The surface covered by the binder combined hydrophobic side chains and exposed loop backbone with several short helices and a scattering of charged residues. It belonged to a glycosyltransferase family 25 protein from Dothideomycetes, and the sequence used may represent a single domain.

Target sequence: MRLLTLPTQCELHANSLPQFGAIVAVSREGSPRRESLIVAANITEIDITIPRQPQWTDADVLGMHADKDSRITRGSALAWLGHLNALRWFLSTNLETMLVIEDDVDWDIHLRTYQIPKAAHAIRQLVKDQTNPPGQVQHNVKKNNFWGNVSAWDLLYLGHCGDIFRPSDWQESIPRLMYEDKSLPAINDMHPHTTVFVNFLQLPEYHRMIHQSVFPLCTFAFALTRNGAHRLLTEIAPKERDGGTMAYDVRVVEGCRPSGGLRCWSANPELFHHMSSKSEIEAIDRPDADSGADKGVSKPDEPGDTANIACGVRSKEFFTREQKALKFLRQRVGREGVCLKDEGKVKEPKPMYTGLGDSRMYQ

The starting design was a three-helix minibinder of 76 residues: SIFDELLEIMEEFLELIKEAKEQGKGDKKFKKMIKGIEKLIKEMEDKDSDLSGDEFKYIAMQFKFLYYAFFYYIQR

The two are predicted to dock like this:
């Protein structure tokens, strides 16, 4: 397999992304998803660090199993080791925050310039309200701390498949704040599972909510403080929990439950979503199963090729190995915010889905 | 565990829909939702410790859809 030769860091990004200390991708050497990830990062001027993973041994995988009632698969253990490797890398630095993403996530072309600043403003306000109950600021708040008081939170879910609230959890007890985000798809253009969730929440068109995490599903983008990362690495998720844990992301959610003690927040709808492809875990655990060949990478001919992402930068239309084309896309798409893949297309409202497993089943 | 918590939420919601159906508010959609949730619960119980992470994610996402679709439907 040949490595794509990319421009130097100076050519990839004129400005560091000051919003996170680092954006780290969990990606093993030889991942087929890495090249398009790097191109997408270049277009949106995001510096992505990909810490090298060692060749994990059978002893490393065995060490991930619980002492009692282990249920983790080899594929899940390897993914877990990749995440711990990212945590160790982060804690070896003096950085205050890290965003961890899996290498199969997509994001909107407006992520850096619009979506993250809006989310950070909302989390600064919400976390401040929780630590200063009268709502009055009595302390010197650092104006240049992009994520507010990083000692006051551990984890922010930015990529996931939404939350399950019990009715009692929702009504009065969950700290939450909504904010306008005009870069969202229209509610009827979202994934049907998200449309019903947003309607349940009664969110207005083009609004997101930041809230205390309850039960986030299928998580794949995690913003972490040093305290959050340290607790995950040493206390909550150093390995599979006795009694069995299906995956790293499930263990992280257990840490966010009241008994786990992590201070976790979620953005809904999510800023990152995984592309429609066979997971790396599934490929390891079931190598004979019909893989992403039928699903492929993102299919470029439909609006919202990636769920809940209005103009996904991982789209086939934005992939190129040519430096001149990359510079053009960075200027037009990344900086100017022009979604070239939608130019000339007529967008039609998506129907409301009500099906089980397939929303069409219940219409 | 998260497995037990999801199962508990699914069972609680199943009872909620059954009560709504009994009070004459239901139609064919409620019957379909009840059967769908019962199937998801049975799959979790039958597989128990053999349930994979991908299977858990699938069940949880299907349940989440039915859960919020029900509340959206009754709000109309």
């Amino acid at each position: 397999m040949r490595l794509l030769t990319l421009p130097t860091q100076c050519e990839l990004h004129a400005n560091s992304l000051p919003q996170f200390g680092a954006i780290v991708a969990v990606s093993r050497e030889g991942s087929p998803r890495r090249e398009s990830l790097i191109v997408a990062a270049n277009i949106t001027e995001i510096d992505i660090t990909i810490p090298r993973q060692p060749q994990w041994t059978d002893a490393d995988v065995l060490g991930m199993h619980a002492d009692k009632d282990s249920r983790i698969t080899r594929g899940s253990a390897l993914a877990w080791l990749g995440h711990l490797n990212a945590l160790r890398w982060f804690l070896s630095t003096n950085l205050e925050t890290m965003l961890v993403i899996e290498d199969d996530v997509d994001w909107d072309i407006h992520l850096r310039t619009y979506q993250i600043p809006k989310a950070a403003h909302a989390i600064r306000q919400l976390v401040k309200d929780q630590t200063n109950p009268p709502g009055q600021v009595q302390h010197n708040v650092k104006k240049n701390n992009f994520w507010g008081n990083v000692s006051a939170w551990d984890l922010l879910y930015l990529g996931h498949c939404g939350d399950i609230f019990r009715p009692s959890d929702w009504q009065e007890s969950i700290p939450r704040l909504m904010y306008e985000d005009k870069s969202l798809p229209a509610i009827n253009d979202m994934h049907p599972h998200t449309t019903v969730f947003v309607n349940f929440l009664q969110l207005p068109e083009y609004h997101r909510m930041i809230h205390q995490s309850v039960f986030p599903l299928c998580t794949f983008a995690f913003a972490l403080t040093r305290n959050g990362a340290h607790r995950l690495l040493t206390e909550i998720a150093p390995k599979e929990r006795d009694g069995g844990t299906m995956a790293y992301d499930v263990r992280v959610v257990e840490g966010c439950r009241p008994s786990g003690g992590l201070r976790c927040w979620s953005a809904n709808p999510e800023l990152f979503h995984h592309m429609s492809s066979k997971s790396e875990i599934e490929a390891i655990d079931r190598p004979d199963a019909d893989s992403g060949a039928d699903k492929g990478v993102s299919k470029p001919d439909e609006p919202g090729d990636t769920a809940n992402i209005a103009c996904g930068v991982r789209s086939k239309e934005f992939f190129t190995r040519e430096q001149k084309a990359l510079k053009f896309l960075r200027q037009r798409v990344g900086r100017e915010g022009v979604c070239l893949k939608d130019e000339g297309k007529v967008k039609e409202p998506k129907p409301m889905y009500t099906g089980l497993g397939d929303s069409r089943m219940y219409q | 565990s998260i497995f037990d918590e999801l199962l508990e939420i699914m069972e609680e919601f199943l009872e909620l829909i059954k009560e709504a159906k009994e009070q004459g508010k239901g139609d064919k959609k409620f019957k379909k939702m009840i059967k769908g949730i019962e199937k998801l619960i049975k799959e979790m119980e039958d597989k128990d410790s053999d349930l994979s992470g991908d299977e858990f994610k699938y069940i949880a996402m299907q349940f989440k859809f039915l859960y919020y679709a029900f509340f959206y439907y009754i709000q109309r």

Nothing here was measured: the structures were predicted, and every outcome was inferred from them.

The binder's first helix laid I2, L6 and I9 against target F215, while its glutamates paired with target R166 and R257. Along the third helix, F63 and K64 met target I164, F65 rested on target P192, H193, V196 and Y353, and Y67 and Y68 hydrogen-bonded to the backbone of the target's D163–F165 loop. This design was the initial template, meaning the best design so far, from which each mutant was made and against which it was judged.

F56Q/F65W underperformed the template by a wide margin in silico. On the third helix, Q56 still lay against target M246, but W65 lost target P192 and V196, keeping H193 and Y353. The larger indole may have fitted poorly where the phenyl ring had sat, although the added polarity at position 56 could also have contributed.

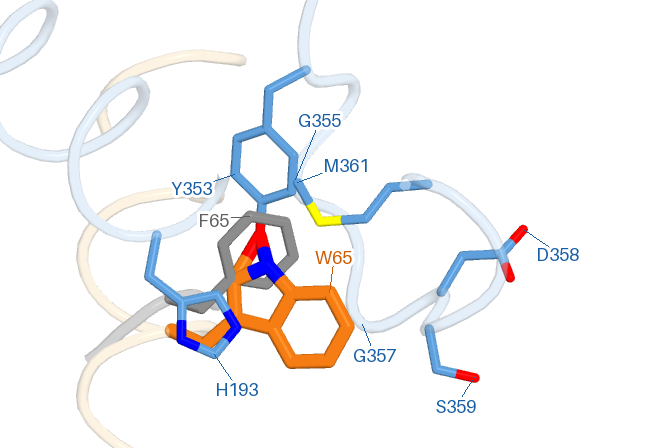
Binder F65W near target H193 and Y353, with the old side chain in gray, the new one in orange and target residues in blue. Only one of the repeated predictions is pictured each time, with dashes for its possible hydrogen bonds; the text follows the consensus of the predictions, so the two can differ.

With K57Y/F65L, predicted affinity was lower. Binder K57 had lacked a steady partner, whereas Y57 reached target L217, C218 and V250 and hydrogen-bonded to D249. Meanwhile, binder L65 no longer touched target P192. Losing the aromatic ring plausibly cost more than the tyrosine supplied, but their effects were not separated.

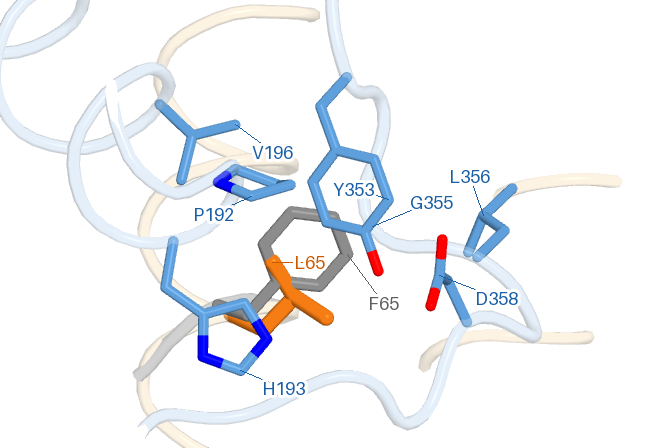
Binder F65L among target P192, H193, V196 and Y353.

S1D/F63E was predicted to destabilize the complex severely. At the binder's N-terminus, D1 brought a negative charge close to target E254. On the third helix, E63 only grazed target I164, against which the phenylalanine had packed, and the binder shifted its pose. Charge repulsion and the loss of a hydrophobic contact were both reasonable causes.

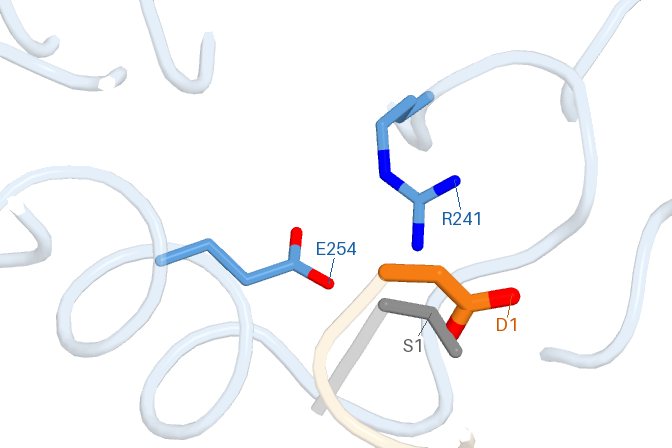
Binder S1D beside target R241 and E254.

The modelled interaction grew stronger with I2L/K64N, which became the template. Binder L2 retained the isoleucine's contacts with target F215, V250, V253, E254 and R257, and its backbone gained a hydrogen bond to E254. Binder N64 stayed against target I164 and L217 but lacked the lysine's bond to the backbone of target C161. The benefit could have come from a better-seated first helix, from removing a charge between hydrophobic residues, or from both.

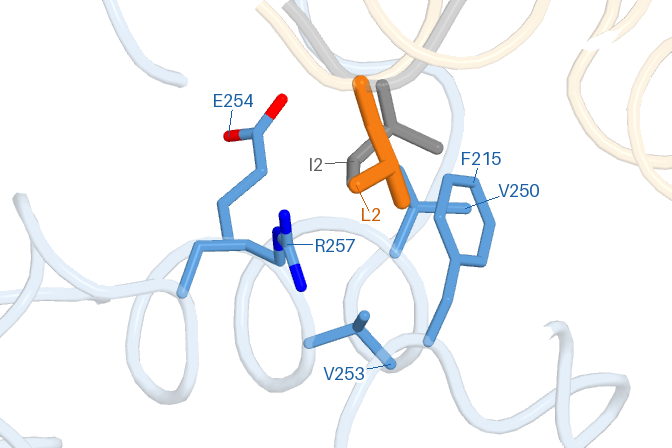
Binder I2L with target F215, V250, V253, E254 and R257.

Y58S/Y72L left predicted affinity about the same, and the template was kept. Binder position 58 had no steady target contact in either form. Near the end of the third helix, L72 gave up the tyrosine's packing and hydrogen bond with target Y353, kept V196 and N199, and added F200, in what may have been an even exchange.

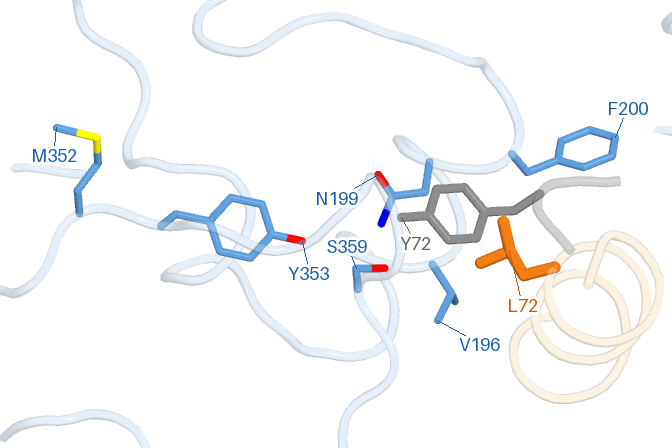
Binder Y72L near target V196, N199, F200 and Y353.

F63M/F65M weakened the modelled interaction. The binder's methionines preserved most contacts, with M63 on target I164 and M65 on target P192, H193, V196 and Y353, though no longer on L356. So small a difference explained little by itself; flexible chains may have covered these surfaces less well than flat, rigid rings.

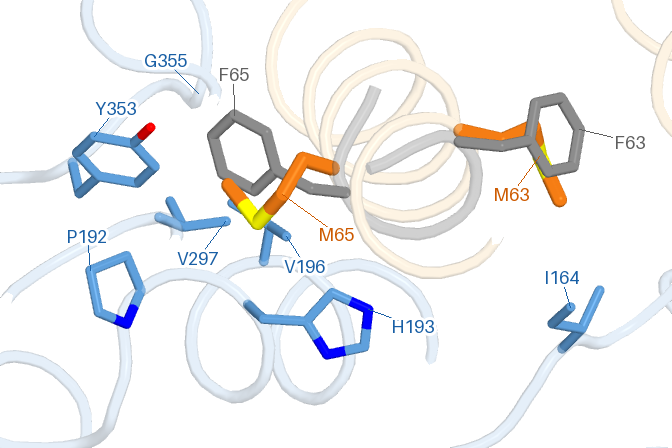
Binder F63M/F65M with target I164, P192, H193, V196 and Y353.

Predicted affinity was far lower for N64G/Y68R. Binder G64 lost target L217 and scarcely reached I164. Binder R68 kept a hydrogen bond to the backbone of target D163 and contact with F197, but lost the bond to F165 and the packing on V196 and F200. The pose also moved. Glycine probably left a gap and loosened the helix, while arginine brought a charge to a hydrophobic patch.

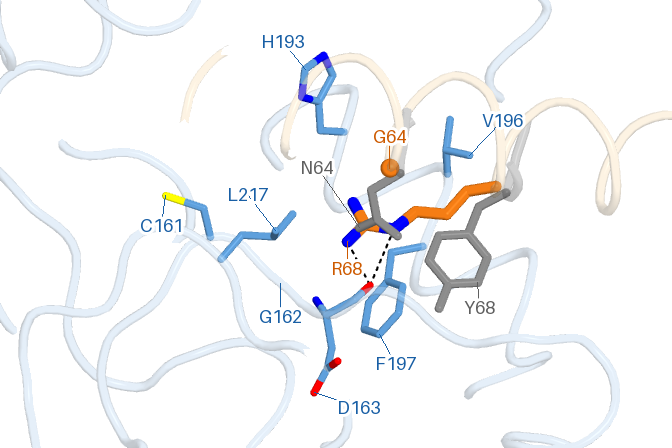
Binder N64G/Y68R with target D163, V196, F197 and L217.

L6Y/F65N also underperformed greatly in silico. On the first helix, Y6 kept target F215 and added I164. Binder N65 hydrogen-bonded to target H193 but surrendered all of the phenylalanine's packing, and binder Y68 lost its bond to target F165. The new polar contact seemed a poor replacement for a buried ring, although a cost from Y6 could not be excluded.

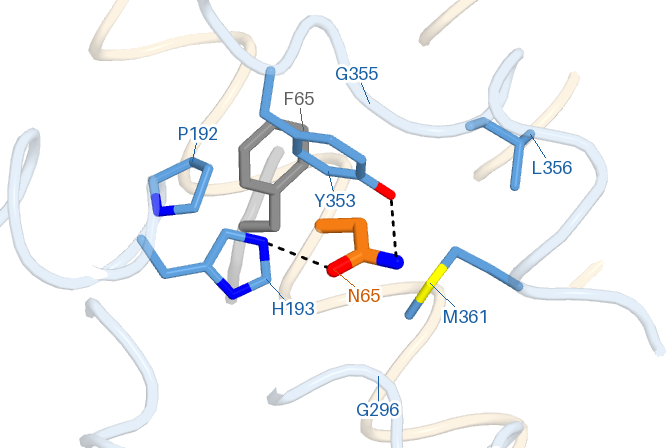
Binder F65N near target P192, H193, Y353 and L356.

L66A/Y68F was predicted to destabilize the complex. Binder A66 no longer reached target L356. Binder F68 still packed against target V196, F197 and F200, but without a hydroxyl it could not bond to the backbone of D163 and F165, and the pose shifted. Either the missing leucine contact or the uncompensated loss of hydrogen bonds might have been responsible.

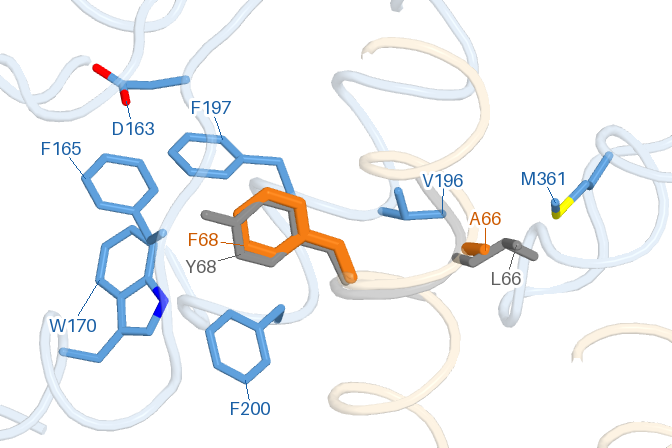
Binder L66A/Y68F with target D163, F165, V196, F197 and F200.

M61L/N64M performed on a par with the template in silico and was not adopted. On the third helix, L61 met target C161, L217 and C218, just as the methionine had. Binder M64 kept target I164 and L217 and added G162. Both sites appeared to accept another uncharged side chain that maintained the packing.

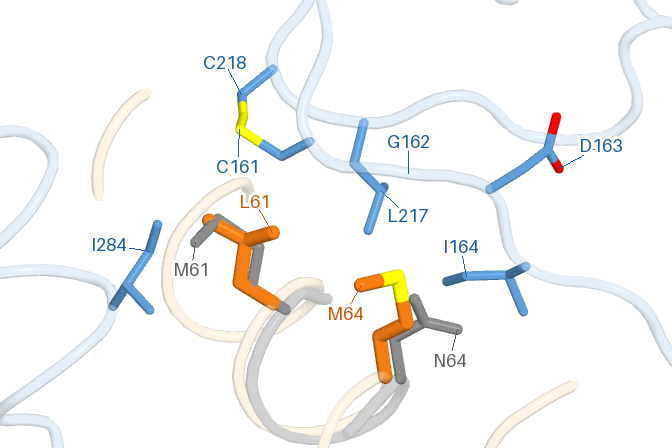
Binder M61L/N64M with target C161, G162, I164, L217 and C218.

With K29E/R76K, the modelled interaction was essentially unchanged. On the second helix, E29 settled against target L356, which the lysine had only brushed, while the binder's C-terminal residue 76 had no lasting contact before or after. Both positions seemed peripheral, and neither substitution was kept.

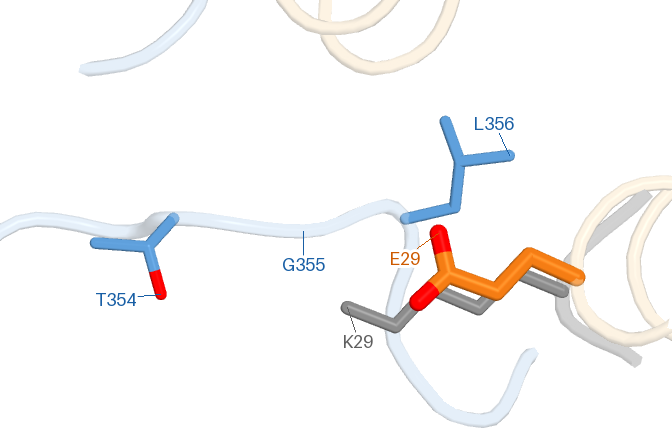
Binder K29E beside target T354, G355 and L356.

Y58S/M61I made no appreciable difference to predicted affinity, so the template stood. Binder S58 again found no steady partner, and I61 held target C161 and C218 while losing L217. Together with the leucine mutant, this suggested that the exact shape of the hydrophobic side chain at position 61 mattered little.

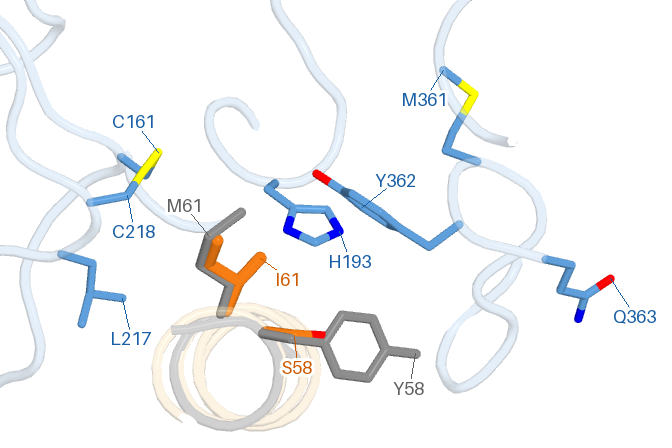
Binder Y58S/M61I with target C161, H193, L217 and C218.

Y68N/Y72N outperformed the template in silico and replaced it, carrying I2L/K64N along. Binder N68 lost the tyrosine's hydrogen bonds to target D163 and F165 but stayed against V196, F197 and F200. Binder N72 left target Y353, bonded to the backbone of V196 and F200, and packed against N199 and F200. Elsewhere, binder K57 gained target C218 and binder F71 gained P167, while binder I9 lost target I164 and binder F65 lost P192. The shorter amides may have let the third helix settle differently, with new backbone bonds offsetting the old, a compensation that L66A/Y68F had lacked. Neither substitution could be credited alone.

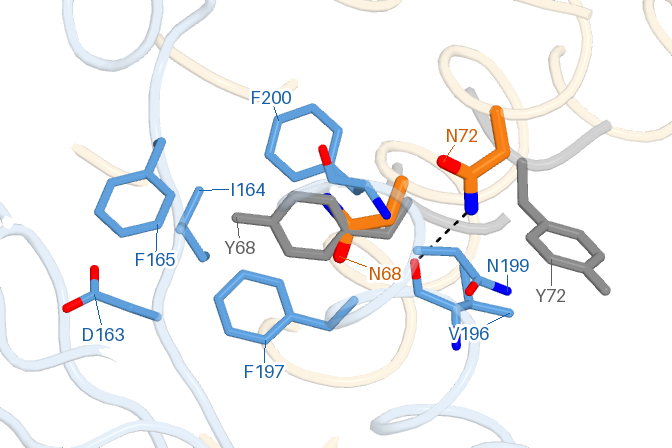
Binder Y68N/Y72N with target D163, F165, V196, F197, N199 and F200.

M10A/L51I was predicted neither to stabilize nor to destabilize the complex noticeably, and was set aside. Position 10 on the first helix had no steady target contact in either form. In a binder loop, I51 packed against target M246, which the leucine had only skimmed. Binder Y67 gained target I164 but lost P167 and its bond to F165, so gains and losses may have cancelled.

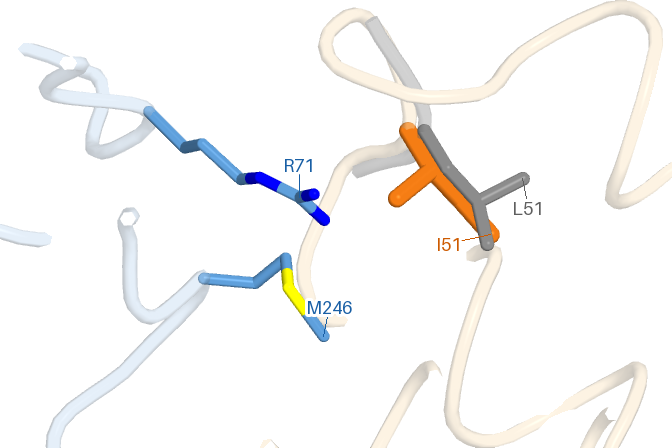
Binder L51I near target R71 and M246.

For E8Y/L16Y, predicted affinity stayed near that of the template, which was retained. On the first helix, Y8 made only glancing contact with target R166, like the glutamate before it, and position 16 remained unengaged. The added rings apparently found little surface to cover.

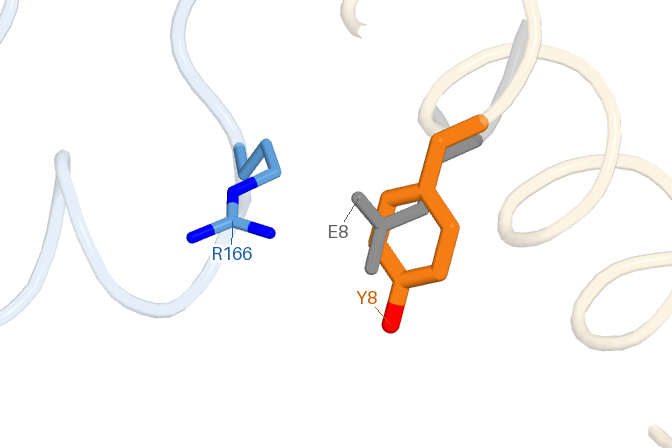
Binder E8Y beside target R166.

S49L/E55A roughly matched the template in silico and was not carried forward. Binder loop residue L49 packed against target D69 and R71, where the serine had made only faint contact with R71. On the third helix, A55 lost a marginal contact with target R286. These changes at the rim seemed to count for little.

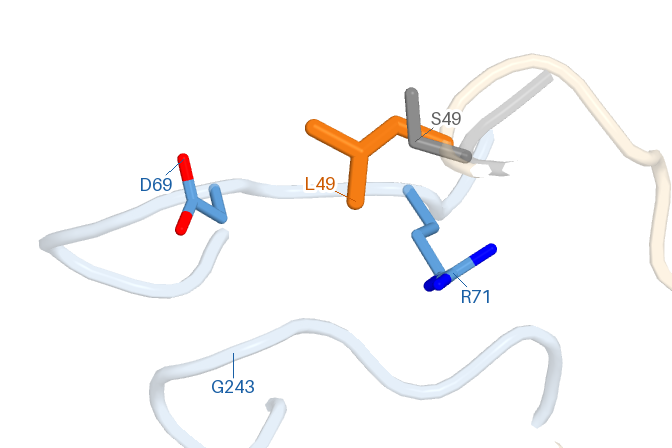
Binder S49L with target D69, R71 and G243.

The best design overall was I2L/K64N/Y68N/Y72N, which far outperformed the starting design in silico and had a confidently predicted interface. Its sequence was: SLFDELLEIMEEFLELIKEAKEQGKGDKKFKKMIKGIEKLIKEMEDKDSDLSGDEFKYIAMQFNFLYNAFFNYIQR

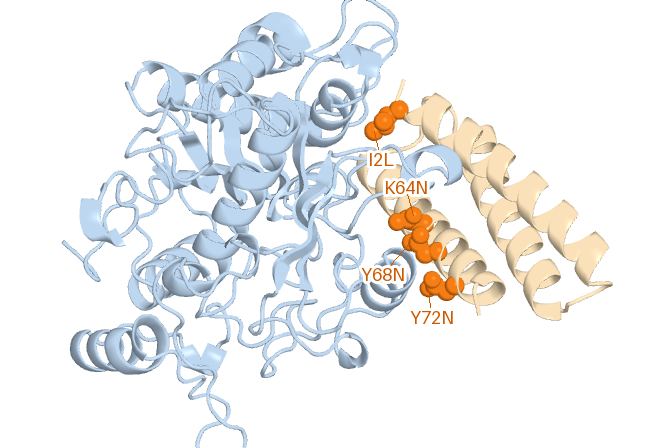
The whole final complex, with the target in pale blue, the binder in pale orange and the I2L/K64N/Y68N/Y72N side chains as orange spheres.

The predictions favored a binder that joined hydrophobic packing to hydrogen bonds with the target's backbone, although paired substitutions left each position's share uncertain. On the first helix, this meant aliphatic residues at 2, 6 and 9 around target F215, flanked by E5 and E12 pairing with target R257 and R166. On the third, it meant phenylalanine at 63 against target I164 and at 65 against target H193 and V196, supported by aromatic residues at 56, 67 and 71 and by methionine, leucine or isoleucine at 61. Binder position 64 suited an uncharged side chain able to reach target I164 and L217; in the final model, its asparagine also bonded to the backbone of target D163. Asparagines at binder 68 and 72 were favored as a pair, along the target helix spanning V196 to F200.

The predictions disfavored every mutant that replaced binder F63 or F65. They also argued against an acidic residue near target E254, glycine at 64 combined with arginine at 68, and giving up the backbone hydrogen bonds of position 68 without gaining others in return.